Let me start with the two chains. The target is a cold shock domain protein from an unclassified member of the Bdellovibrionales, and its sequence reads: MIFGRIKCYFQSRGYGYIEDFSGREVYFYYTSVEGAAPCDIVNGASVCFEVISTGIGLEAQHVKISNML
The binder is a 93-residue minibinder, and it starts out as: PSDAELRDEYVDEALEKQRRAGRALRRAPPSPELRRKKDEANRLMMEFWEKVLDPNVSIAEVRRVAERAIRAMEEIVELFIELMRAAGLDPNQ

The two are predicted to dock like this:
């Protein structure tokens, strides 16, 4: 399980990227986000996730988002 | 269930409670008591994230910090309901 923050999420396209604490960019699709509606995906939110390597880069799976109150 | 599965279950429950508390805070009129509870819940949730993501932290310690964060978020919802009822409003709308 890896920790990071949502750096950018494109609501109209349904994807974005996470910056982990080592500075890596990890792409995610909204369908990989668990327990949150797409409208609750907010830039700067803390996340934990699993990483898979794809042919085009790193992709996040099982993304769990924490939005500070 | 395995420790990894329990950690995932605690994360899922804590995030569900956080979302419910967030919805309550967006509907609530301003209140110093709600603000204090919000700040406490945020602090406890940060502690929970620190512990749950550390593989060297025991599942018993993860449970303890998860339960504290979850309780803090439940208290926000409980206070919201009290404030709505005191104002003559329906908390469920």

Cold shock domains are small beta-barrel folds, best known for binding single-stranded nucleic acids. Our site combines strand residues, including Phe3, Ser46, Val47, Cys48, Lys64, Ile65 and Ser66, with loop residues: Met1, Phe21, Gly35, Asn67, Met68 and Leu69. So it offers greasy patches, a positive charge and some exposed backbone.

The binder lays two helices across it. On helix 1, Asp12 forms a salt bridge with the target's Lys64, Gln18 hydrogen-bonds to Ser66 and to the backbone of Asn67, and Arg19 reaches the backbone of Gly35. On helix 2, Asn42 holds the backbone of Leu69, Trp49 lies against Phe3, Cys48 and Ser66, and Leu53 touches Met1 and Phe3. Every structure here is predicted, and every verdict on binding is inferred from those predictions; nothing has been measured at the bench.

In each round we change the current lead and ask what happens. We begin on helix 1 with R19T. When it is introduced, the complex with the target is predicted to be tighter, so R19T becomes the current lead. Arg19 had a hydrogen bond to the backbone of Gly35, and Thr19 has no steady contact with the target at all. Elsewhere, the binder's Asp8 now meets Met1 and Val11 meets Phe3, while Leu15 loses Ile65. Those small rearrangements may compensate, but the contacts don't really explain a gain.

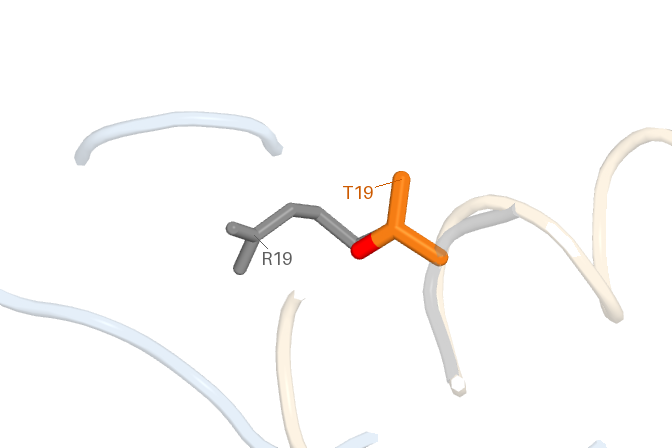
R19T in close-up, with the old side chain in gray and the new one in orange, the old binder laid onto the new pose; no target residue is close enough to be drawn. Throughout, dashed lines are the polar contacts of just the one model drawn; only those that persist from model to model count as bonds in the text.

Next, one helical stretch earlier, comes D8H. This variant's affinity for the target is estimated to be lower than that of the current lead, which stays as it was. Asp8 rests against the target's Met1; His8 does too, and adds a hydrogen bond to Met1's backbone. The one recorded loss is distant, between the binder's Trp49 and Val47. On paper the local contacts look richer, so they don't account for the drop.

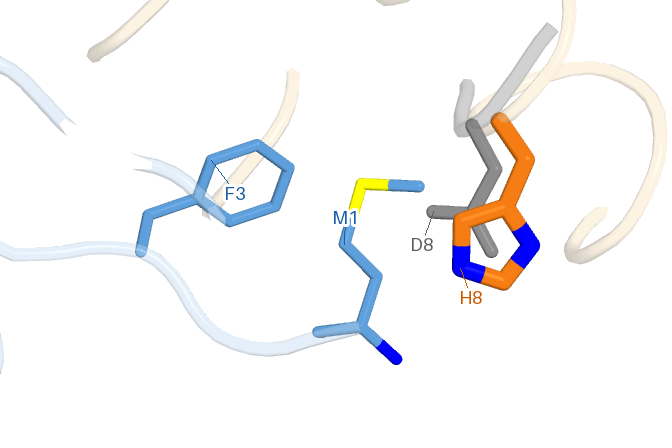
Close-up of D8H, with the target's Met1 and Phe3 drawn.

Now two changes on helix 2 together: N42L and L53E. The binder bearing both is predicted to engage the target far less tightly than the current lead does, and neither is kept. In the lead, Asn42 touches Met68 and Leu69 and hydrogen-bonds to the backbone of Leu69, while Leu53 sits against Phe3 and Phe21. For the double variant no trustworthy arrangement emerges, so its new contacts can't be read. Leucine cannot make asparagine's hydrogen bond, and glutamate brings a charge to an aromatic patch. Either could plausibly hurt, and this round cannot separate them.

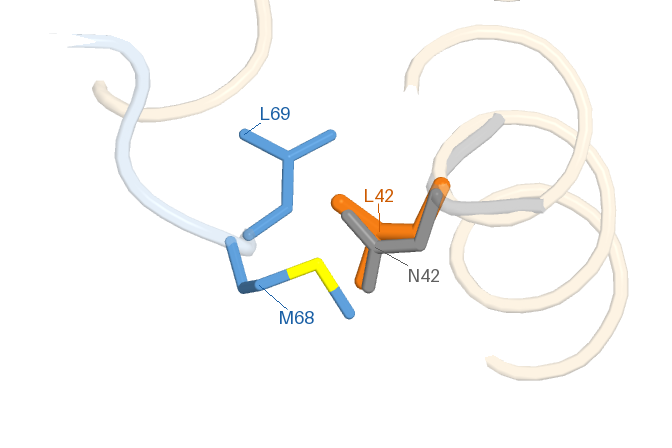
Close-up of N42L, the variant laid onto the earlier design's pose, with the target's Met68 and Leu69 drawn.

We stay at position 53 with L53Q. Binding to the target after this change is predicted to be improved, tentatively, and L53Q joins the current lead. Gln53 keeps the contacts Leu53 had, with the target's Phe3 and Phe21, and Trp49 regains Cys48. Glutamine is polar but uncharged, with a chain long enough to lie along the phenylalanines, which may be why it is tolerated here. Why it should be better than leucine is less clear from the contacts.

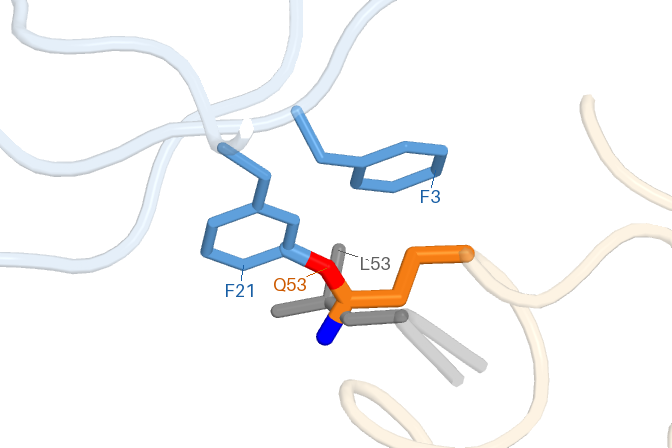
Close-up of L53Q, with the target's Phe3 and Phe21 drawn.

On to the big aromatic on helix 2, with W49A. What happens to predicted binding is that it goes down, and by a lot; the current lead stands. Trp49 covers Phe3, Ser46, Val47, Cys48 and Ser66 on the target. Alanine has only a methyl group to offer, so most of that surface is probably left uncovered. The model finds no dependable way to dock this variant.

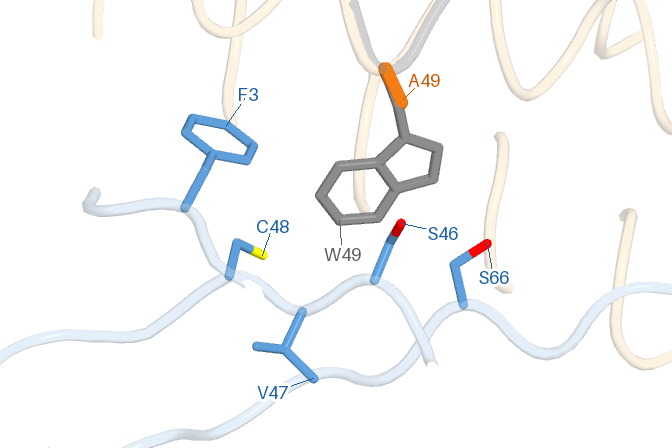
Close-up of W49A, the variant laid onto the earlier design's pose, with the target's Phe3, Ser46, Val47, Cys48 and Ser66 drawn.

Back to helix 1 for Q18F. Once it is introduced, the interaction between binder and target is predicted to weaken severely, and the change is dropped. Gln18 hydrogen-bonds to Ser66 and to the backbone of Asn67, and also lies against Leu69. Phenylalanine could like Leu69, but its side chain can form neither of those conventional hydrogen bonds. That loss is a likely cause, though again the predicted docking is too uncertain to show where Phe18 goes.

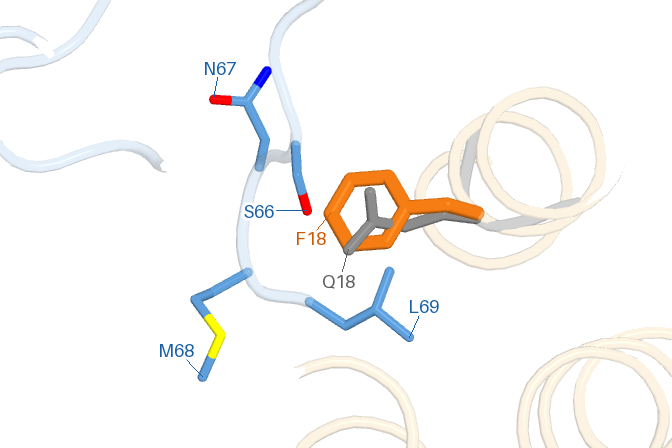
Close-up of Q18F, the variant laid onto the earlier design's pose, with the target's Ser66, Asn67, Met68 and Leu69 drawn.

Position 8 returns, this time as D8F. When it is introduced, the complex is predicted to be no different in strength, and the current lead keeps its aspartate. Asp8 touches only Met1; Phe8 touches Met1 and Lys64. The extra reach of the aromatic ring apparently buys little, perhaps because it gives up a negative charge near a lysine.

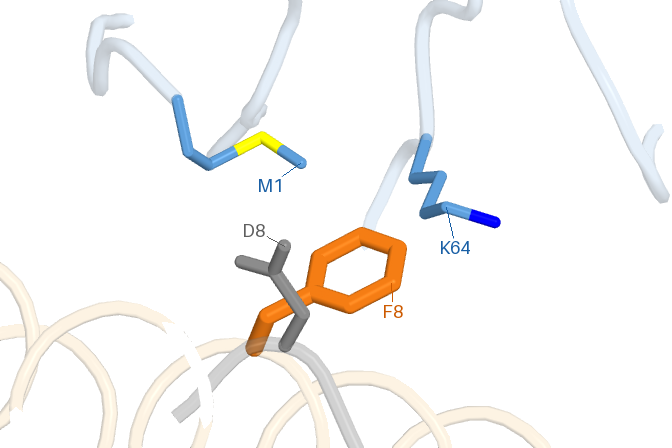
Close-up of D8F, with the target's Met1 and Lys64 drawn.

Then helix 2 again, with N42F. The variant's affinity for the target is estimated to be far lower than that of the current lead, so Asn42 stays. Here position 42 changes alone. Asparagine's contacts are with Met68 and Leu69, including the hydrogen bond to Leu69's backbone. Phenylalanine is greasy, like those two neighbors, but has no amide to replace that bond, which is a reasonable guess at the problem. No reliable pose is available to check it.

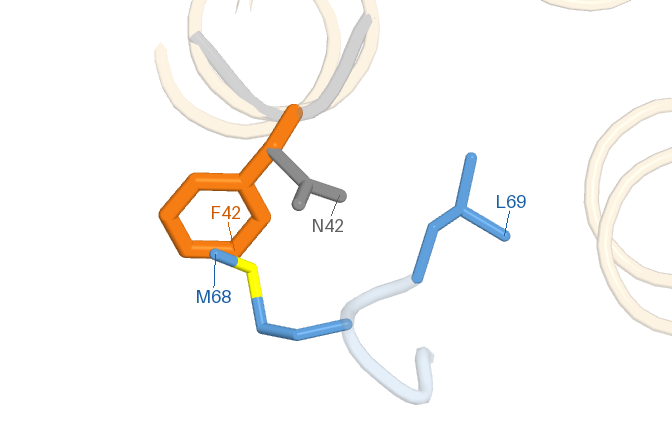
Close-up of N42F, the variant laid onto the earlier design's pose, with the target's Met68 and Leu69 drawn.

At position 53 we now try Q53Y. The binder bearing it is predicted to engage the target less tightly than the current lead does, and Gln53 is retained. The whole pose shifts. Tyr53 leaves Phe3 and Phe21 for Cys48 and Lys64, and hydrogen-bonds to the backbone of Ile65. Meanwhile the binder's Asp12 loses its salt bridge with Lys64, and Asp8 loses Met1. The larger ring seems to gain its own contacts at the expense of others.

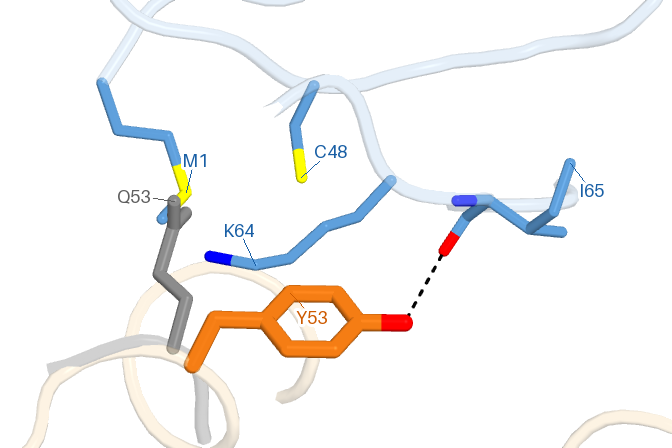
Close-up of Q53Y, the old binder laid onto the new pose, with the target's Met1, Cys48, Lys64 and Ile65 drawn.

One residue back is V52L. Binding to the target after this change is predicted to be improved, tentatively, and V52L enters the current lead. Val52 already lies against the target's Phe3, and Leu52 does the same with a slightly longer greasy side chain. Leu15 also picks up Ile65. A somewhat fuller hydrophobic contact with Phe3 is the simplest inference.

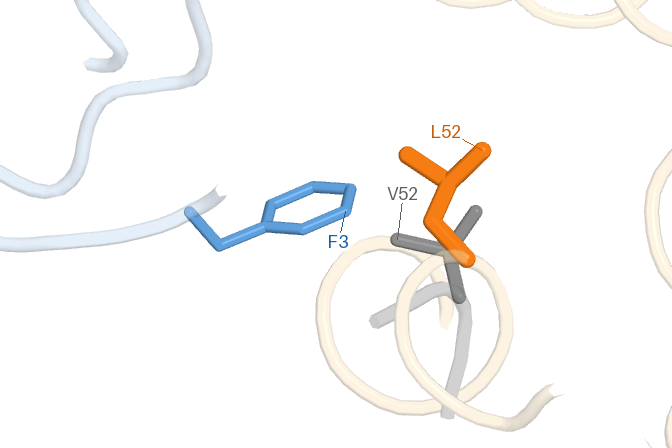
Close-up of V52L, with the target's Phe3 drawn.

The next round pairs A21Q on helix 1 with W49Q on helix 2. What happens to predicted binding is that it goes down sharply, and neither change is carried forward. Ala21 sits against Leu69, and Trp49 has its broad contact from Phe3 to Ser66. Glutamine is smaller than tryptophan and not aromatic, so it probably can't cover that surface. We have seen that W49A alone does great predicted damage; what A21Q contributes remains unknown, and the docking is unclear.

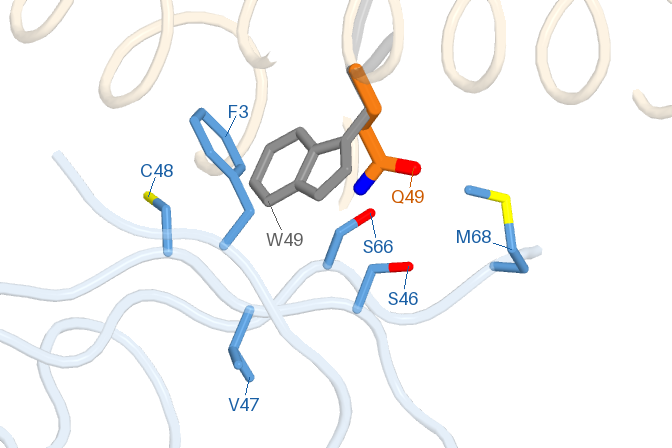
Close-up of W49Q, the variant laid onto the earlier design's pose, with the target's Phe3, Ser46, Val47, Cys48, Ser66 and Met68 drawn.

Now N42W. Once it is introduced, the interaction between binder and target is predicted to weaken greatly, and Asn42 remains in the current lead. Tryptophan is much bulkier than asparagine and lacks its amide, so the hydrogen bond to the backbone of Leu69 is probably not reproduced. Where the ring ends up can't be said with confidence.

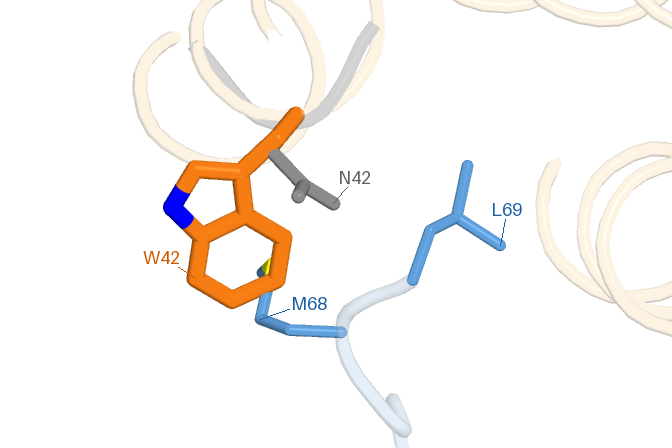
Close-up of N42W, the variant laid onto the earlier design's pose, with the target's Met68 and Leu69 drawn.

We revisit D8H, now on a lead carrying L53Q and V52L. When it is introduced, the complex is predicted to be no different in strength, and the change is not kept. Asp8 only grazes Met1 and Lys64 in this lead, while His8 settles against Met1. One modest contact replaces another, which fits a flat result.

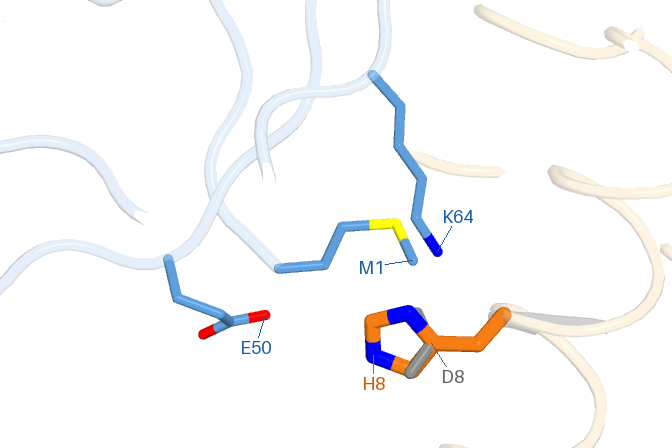
Close-up of D8H, with the target's Met1, Glu50 and Lys64 drawn.

K17R comes next, on helix 1. Its affinity for the target is estimated to be close to that of the current lead, which is left alone. Neither Lys17 nor Arg17 has a steady contact with the target, and both are positively charged, so there is little reason to expect a difference.

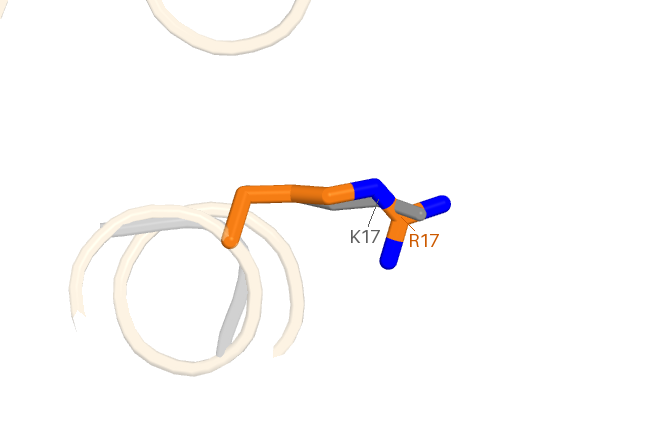
Close-up of K17R; no target residue is close enough to be drawn.

The following round combines D8H with T19R. The binder bearing both is predicted to engage the target more tightly than the current lead does, and both are carried forward. His8 sits against Met1, and Arg19 recovers the hydrogen bond to Gly35's backbone. On this same lead D8H alone made no difference, so the arginine, or the pairing, probably matters. Yet removing that arginine looked favorable in the very first round. Its value may depend on the surrounding sequence, and T19R has not been tried alone.

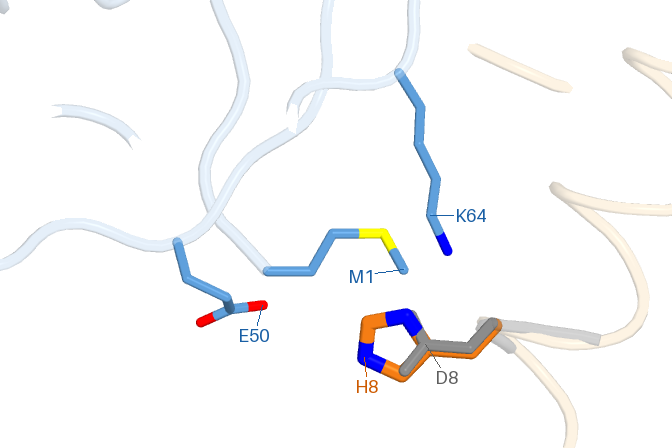
Close-up of D8H, from the variant that also carries T19R, with the target's Met1, Glu50 and Lys64 drawn.

Finally, H8E. Binding to the target after this change is predicted to be unchanged, tentatively, and His8 stays. Histidine touches Met1; glutamate instead forms a salt bridge with Lys64. That lysine already pairs with the binder's Asp12, so a second acid may add little.

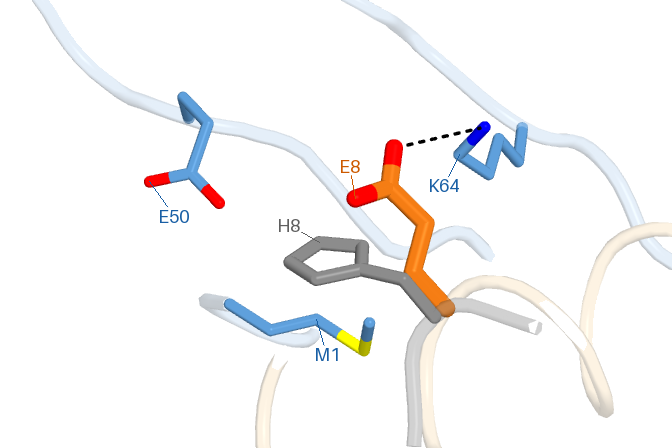
Close-up of H8E, with the target's Met1, Glu50 and Lys64 drawn.

That was the last round. The best design carries D8H, V52L and L53Q relative to the start, with Arg19 back in place, and is predicted to bind far better than the starting binder: PSDAELRHEYVDEALEKQRRAGRALRRAPPSPELRRKKDEANRLMMEFWEKLQDPNVSIAEVRRVAERAIRAMEEIVELFIELMRAAGLDPNQ

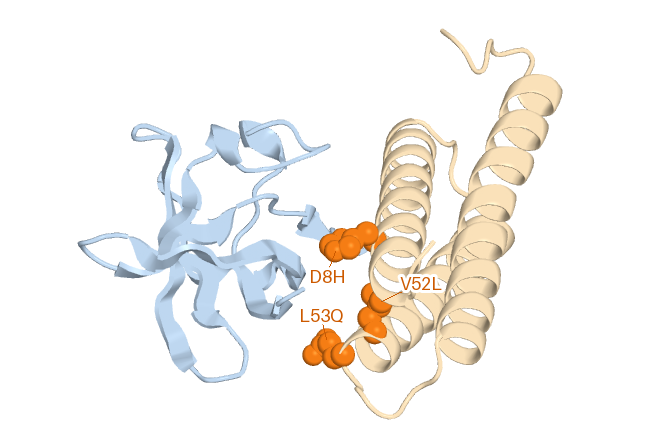
The whole final complex, target in pale blue and binder in pale orange, with the side chains that differ from the start as orange spheres.

So what does this target want? The predictions favor a large aromatic at position 49, over Phe3 and the strand beside it; alanine fails there, and glutamine fails in company with A21Q. They favor asparagine at 42, holding Leu69's backbone, over the greasy replacements tried, though leucine was tested only alongside L53E. They favor a polar glutamine at 18, for Ser66 and Asn67, over phenylalanine.

Next to Phe3, leucine at 52 looks better than valine. At 53, facing Phe3 and Phe21, an uncharged, flexible glutamine looks better than leucine or tyrosine; glutamate is suspect, but unproven. Asp12 keeps its salt bridge with Lys64 in the final design, though no round changes it directly.

Position 8 is forgiving, with aspartate, phenylalanine, histidine and glutamate often coming out level, although histidine looked worse in one earlier background. Position 19 stays open: arginine can reach Gly35, but its worth seems to depend on context. Above all, avoid trading the polar anchors at 18 and 42 for grease, or shrinking the tryptophan at 49.